# Reading a nanobody interface with a DUF3791 protein

The starting design is a 119-residue nanobody that sits against a mostly helical surface of a DUF3791 domain-containing protein from Bacillota, using its three CDR loops and part of its framework.

Target sequence: MVKLSKERMDYTIDLLIAMVVEEIAEETGKDRKDILIDFLSSKTGKFLYDETTKLWWSGPSYIAEMYMQEITKS

Starting nanobody: EVQLVESGGGVVQPGGSLRLSCAASGFISSNNIMYWYRQAAGIERELIASILNNGNALYVDSVKGRFTISRDNSENTMYLQMNSLRAEDTGLYYCAALEFGGGSLNFYWGQGTLVTVSS

Backbone model:
């Protein structure tokens, strides 16, 4: 049997994005469709699909906070 | 400029131990995830462990129970304790970091340190 690296977790990432969008919606009150579009275009969203970082390991609350810090200019 | 400098690589026999260090400098935010990657000859670089700024550590299955990632935020240094080393662990070990906050999000690589497990 050939053992490959961890299988791609596309289904897990999609479920995670739904959870992240929900948390952002609860925090901001913005429409979920608008949040999804903005999140997928963000650096955070793009890194979430970068398999080499395995950012999904961090969980939805951590990722939502990362996104919120990305869009907040300090 | 963020710099990541790995050290601690070397030659060990199977079953042996090594401790790798990654000294980080130049972060502008305390919000960062640090990573260890490894690259064997002819294979793509692969993530093996990560550690969040809160200390939560995450591992791929092939190293669980043998490798321990840790960090000392006061010294901006991350460690990888590698026990029960196998020939399959031979490769270049890279430190990496994802820094976020202050309106930015950036990823950085170290230069790598060589680990050879050979009898």
């Amino acid at each position: 049997m050939v053992k490959l690296s961890k299988e791609r977790m596309d289904y897990t990432i999609d479920l995670l994005i739904a959870m992240v969008v929900e948390e952002i919606a609860e925090e901001t009150g913005k429409d979920r469709k608008d949040i999804l579009i903005d999140f997928l275009s963000s650096k955070t969203g793009k890194f979430l699909y970068d398999e080499t970082t395995k950012l999904w390991w961090s969980g939805p609350s951590y990722i939502a906070e990362m996104y919120m810090q990305e869009i907040t200019k300090s | 400029e963020v710099q990541l400098v790995e050290s601690g690589g070397g030659v060990v026999q199977p079953g042996g131990s090594l401790r790798l260090s990654c000294a980080a400098s130049g972060f502008i935010s305390s919000n960062n995830i640090m990573y260890w990657y490894r690259q064997a000859a002819g294979i793509e670089r692969e993530l093996i462990a990560s550690i969040l700024n809160n200390g939560n550590a995450l591992y791929v299955d092939s190293v669980k129970g043998r490798f321990t990632i840790s960090r000392d935020n006061s010294e901006n240094t991350m460690y990888l304790q590698m026990n029960s080393l196998r020939a399959e662990d031979t490769g270049l070990y890279y430190c990496a970091a994802l820094e976020f906050g202050g309106g930015s999000l950036n990823f950085y690589w170290g230069q790598g340190t060589l680990v050879t497990v050979s009898s």

Numbering runs sequentially along each chain, without an antibody scheme. The binder's CDR3 lies across target F47 and M66, while CDR1 and CDR2 meet target Y62. Framework residues L47 and V60 rest against target W57, and framework Y37 hydrogen-bonds to the backbone of target T52.

Every structure and outcome here reflects how a prediction model sees the interface, and none was measured in a lab. Each design adds one mutation to the parent, the best binder so far.

## 1. L52D

L52D, in CDR2, is predicted to destabilize the complex severely. The leucine lies against target Y62, and with aspartate the model finds no reliable binding pose. Burying a charge beside that ring probably costs too much in lost hydration.

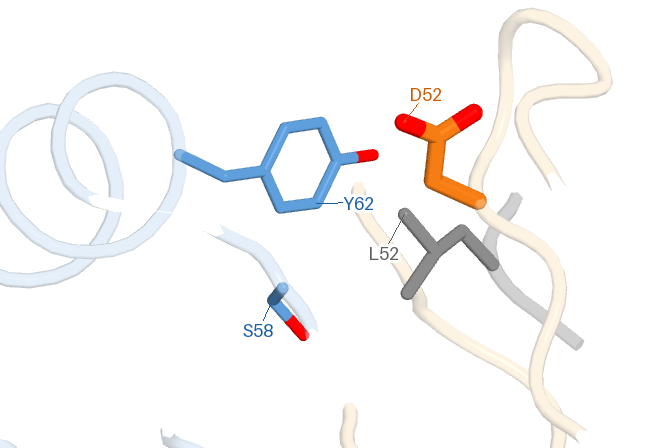
L52D near target S58 and Y62, with the old side chain gray, the new one orange and target residues blue. The close-ups each come from a single predicted structure, whose polar contacts are dashed; the description keeps to bonds found in a majority of the models.

## 2. F100M

With F100M in CDR3, the modelled interface deteriorates sharply. Phenylalanine covers target Y62 and M66, whereas the mutant's placement is uncertain. Methionine is also hydrophobic, so the ring's flat, rigid shape seems to matter.

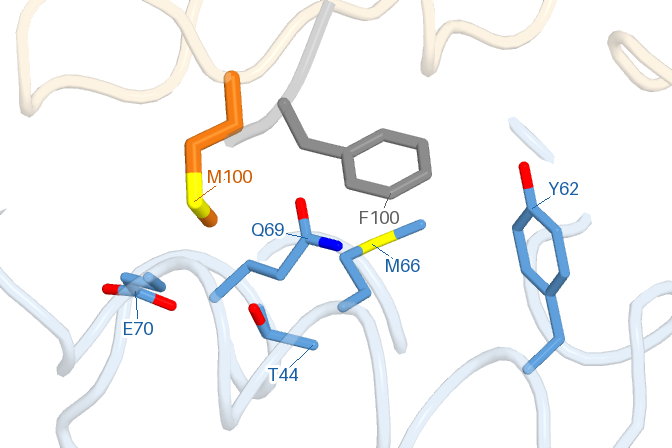
F100M laid onto the parent's pose, near target Y62, M66 and Q69.

## 3. N31Q

The CDR1 mutation N31Q makes predicted affinity far lower. Asparagine hydrogen-bonds to target Q69. Glutamine keeps the amide but adds a carbon, which may spoil the bond's geometry, though the resulting model is too uncertain to confirm this.

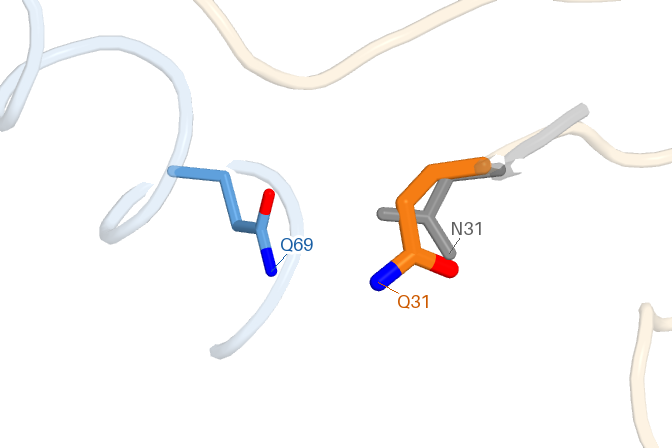
N31Q beside target Q69.

## 4. G103R

G103R, in CDR3, leaves the nanobody much less likely to bind, by the model. The glycine forms backbone-to-backbone hydrogen bonds with target Q69 and T72, and the mutant has no dependable pose. A bulky side chain plausibly prevents the backbones from approaching so closely.

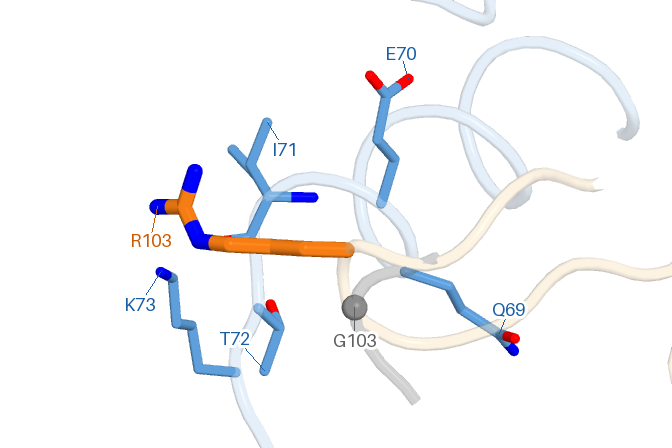
G103R superimposed on the parent's pose, alongside target Q69 through K73.

## 5. L98N

The modelled interaction gets much weaker with L98N in CDR3. Leucine nestles against target F47 and M66, while the asparagine variant cannot be placed with confidence. A polar amide probably gains little from these nonpolar neighbours.

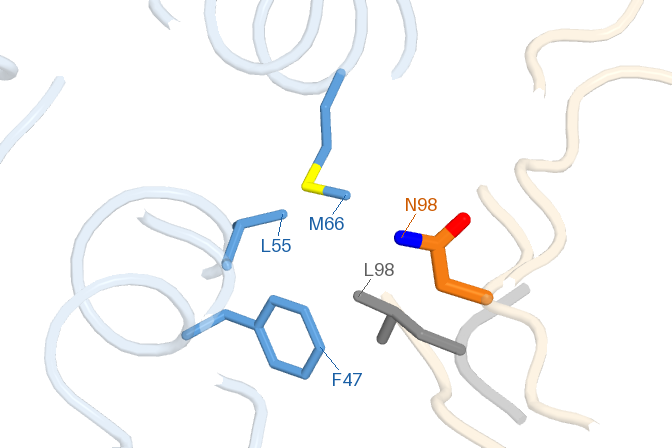
L98N with target F47, L55 and M66.

## 6. Y35N

Y35N, in CDR1, is predicted to destabilize the complex greatly. The tyrosine leans on target T53, and no convincing arrangement emerges without it. Asparagine is probably too short to fill the same space.

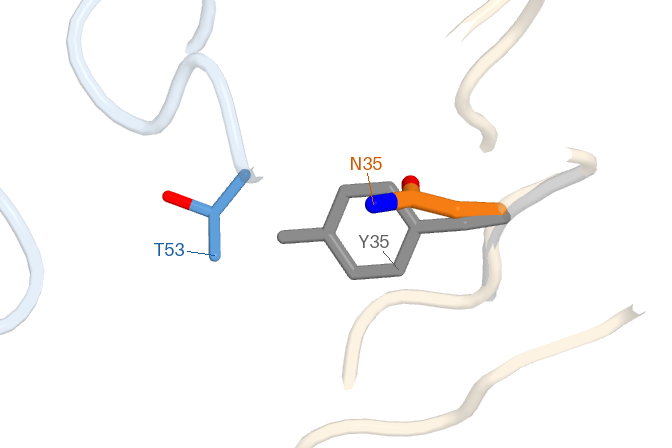
Y35N laid onto the parent's pose, beside target T53.

## 7. S50P

Predicted affinity is far lower with S50P in CDR2. Serine only grazes target W57, so lost contact hardly explains why the model cannot settle on a pose. Proline restricts the backbone and lacks an amide hydrogen, and may distort the nanobody's own strand.

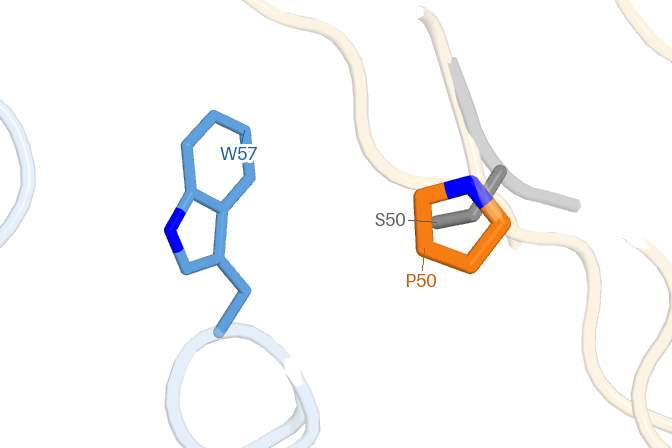
S50P next to target W57.

## 8. L58N

With L58N in CDR2, the modelled interface improves greatly, and this design becomes the parent. Asparagine rests against target W57 as leucine did, and binder S50 now packs against that tryptophan too. The smaller, more polar side chain may suit a partly exposed site and let CDR2 settle closer.

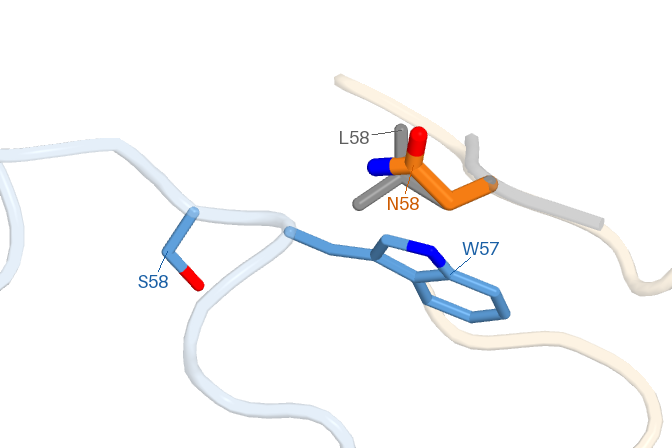
L58N near target W57 and S58.

## 9. Y59N

Y59N, next along CDR2, leaves predicted affinity essentially unchanged, so the parent stays. Tyrosine and asparagine both merely brush target W57, suggesting that this side chain contributes little to the interface.

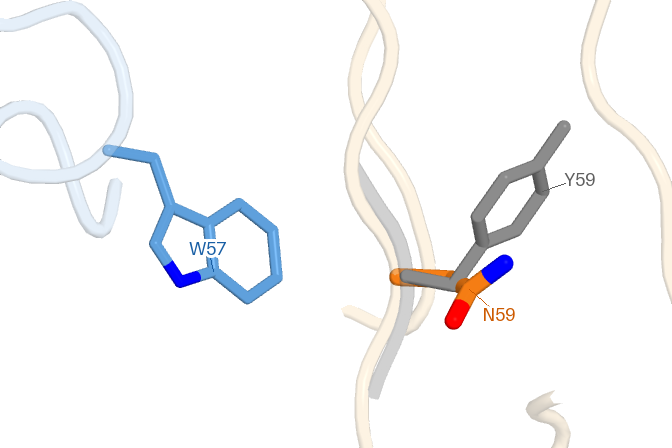
Y59N beside target W57.

## 10. L105R

The CDR3 mutation L105R makes the modelled interaction far weaker. Leucine sits among target K43, T44, F47 and M66, and the arginine variant yields no trustworthy pose. Its long, positive side chain probably suits neither the hydrophobic patch nor the nearby lysine.

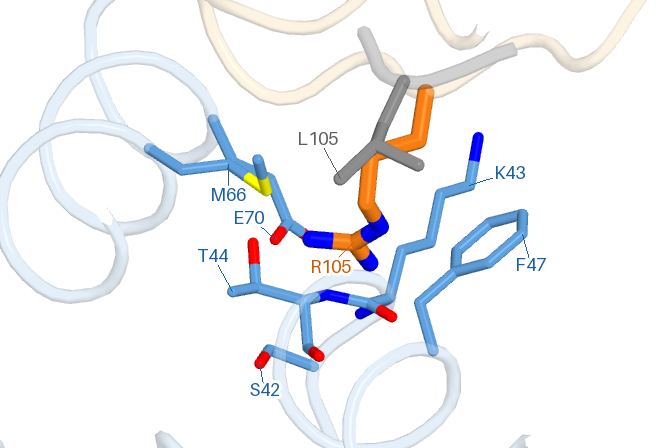
L105R overlaid on the parent's pose, among target K43, T44, F47 and M66.

## 11. F100Y

With F100Y, the nanobody is about as likely to bind, by the model, and the parent is retained. In this parent, F100 contacts target Y62, M66 and Q69. Tyrosine keeps the packing against Y62 and M66 and adds a hydrogen bond to Y62, but loses the packing against Q69. The gain and loss may cancel.

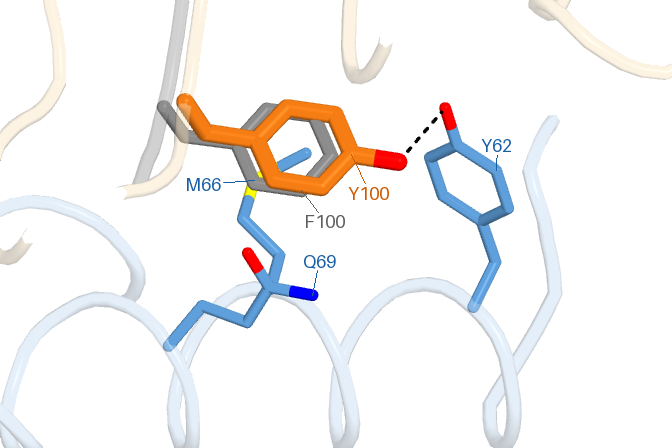
F100Y with target Y62, M66 and Q69.

## 12. G102L

G102L, in CDR3, is predicted to leave the complex about as stable, and is not kept. Like glycine, leucine only skims target Q69, T72 and S74, so its extra bulk brings no real packing.

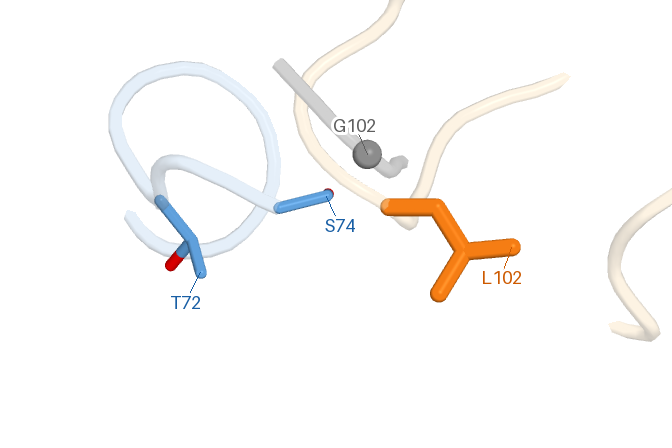
G102L near target T72 and S74.

## 13. N58G

The modelled interface deteriorates with N58G in CDR2, so asparagine stays. It lies against target W57, which glycine scarcely reaches. Taken with L58N, this suggests that shrinking the residue is not enough: the position benefits from a compact side chain that still meets the ring.

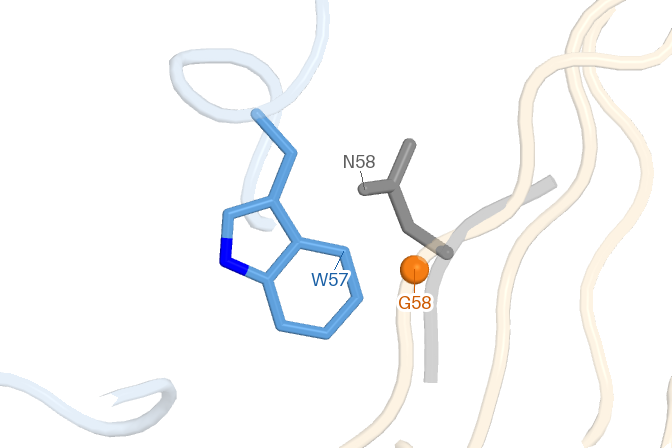
N58G next to target W57.

## 14. L98R

L98R, in CDR3, makes predicted affinity much lower. Where leucine fitted against target F47 and M66, arginine leaves the binding geometry unresolved. Both a small polar residue and a large charged one fare badly here, pointing to a need for hydrophobic character.

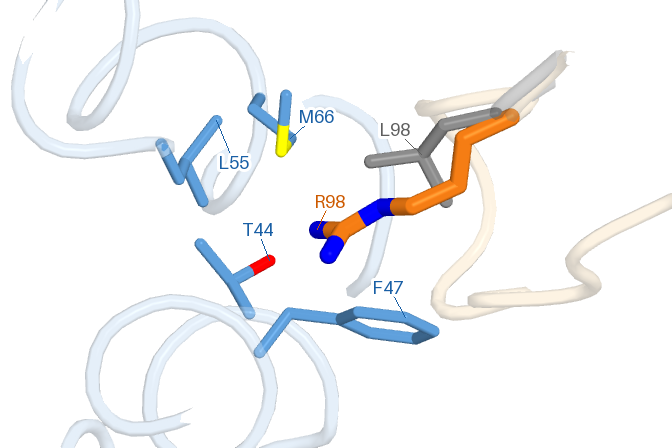
L98R laid onto the parent's pose, near target T44, F47, L55 and M66.

## 15. G102A

The modelled interaction holds steady with G102A, and the parent is unchanged. Glycine makes glancing contact with target Q69, T72 and S74, and alanine with Q69, T72 and K73. A methyl group appears tolerated but too small to add much.

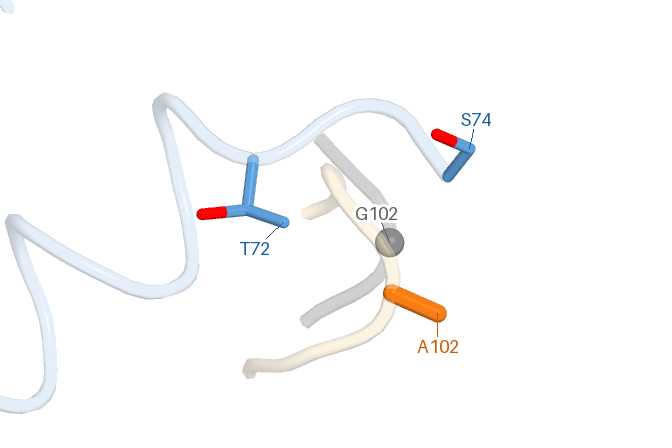
G102A beside target T72 and S74.

## 16. F100W

F100W is predicted to destabilize the complex and is set aside. Tryptophan still covers target Y62, M66 and Q69 and adds a hydrogen bond to Q69, but binder G103 loses its backbone bond to that residue. The larger ring may nudge CDR3 out of position, costing more than the new bond returns.

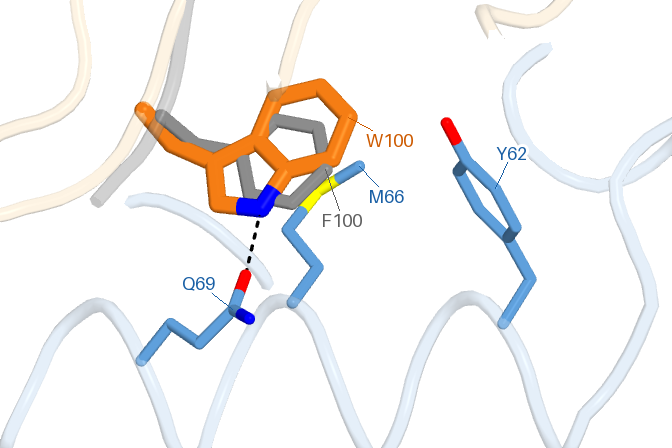
F100W among target Y62, M66 and Q69.

## 17. S50N

Predicted affinity is about the same with S50N in CDR2, so serine remains. Both residues pack against target W57. This tolerance supports the idea that proline's problem lies in its effect on the backbone.

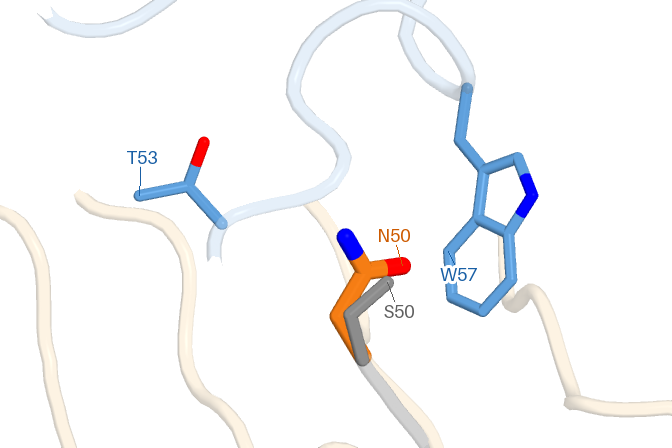
S50N with target T53 and W57.

## 18. G102V

With G102V in CDR3, the modelled interaction gets stronger, and the mutation is kept. Valine packs against target loop residues T72 and S74, which glycine hardly touched, although binder L47 loses a contact with target T53. Since alanine and leucine made no clear difference, the benefit probably comes from valine's shape, which branches close to the backbone.

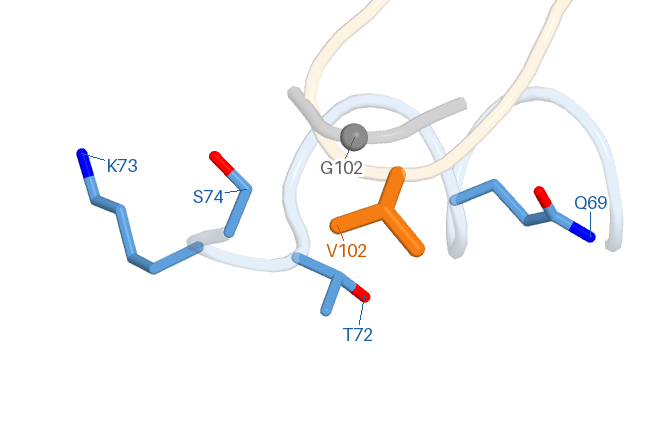
G102V near target Q69, T72, K73 and S74.

## What this target wants from a binder

The best design of the series carries L58N and G102V. Its interface is confidently modelled, and its predicted affinity is far higher than the starting design's.

Final nanobody: EVQLVESGGGVVQPGGSLRLSCAASGFISSNNIMYWYRQAAGIERELIASILNNGNANYVDSVKGRFTISRDNSENTMYLQMNSLRAEDTGLYYCAALEFGVGSLNFYWGQGTLVTVSS

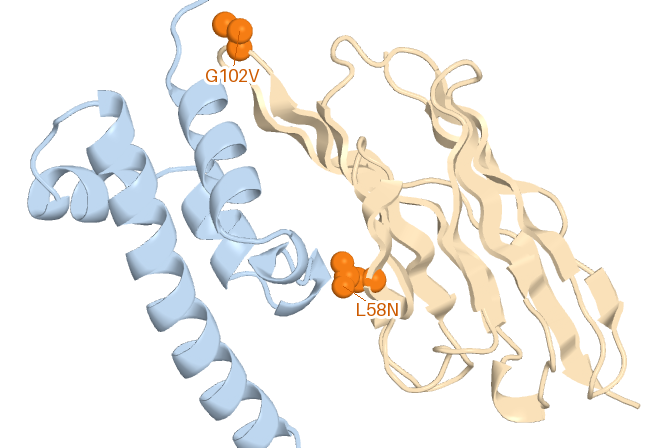
The whole final complex, with the target pale blue, the binder pale orange and binder N58 and V102 as orange spheres.

The predictions favor hydrophobic side chains at binder positions 98 and 105, against target F47 and M66, and at 52, against target Y62. Position 100 does best with phenylalanine or tyrosine, and 35 with its tyrosine against target T53. Around this core, they favor asparagine at 31 to hydrogen-bond with target Q69, and glycine at 103 to pair with the target backbone.

Elsewhere, compact side chains that still make contact fare best: asparagine at 58 against target W57, and valine at 102 against target T72 and S74. The predictions argue against polar or charged replacements for the core leucines, methionine or tryptophan at 100, a longer amide at 31, arginine at 103, proline at 50, and leucine or glycine at 58.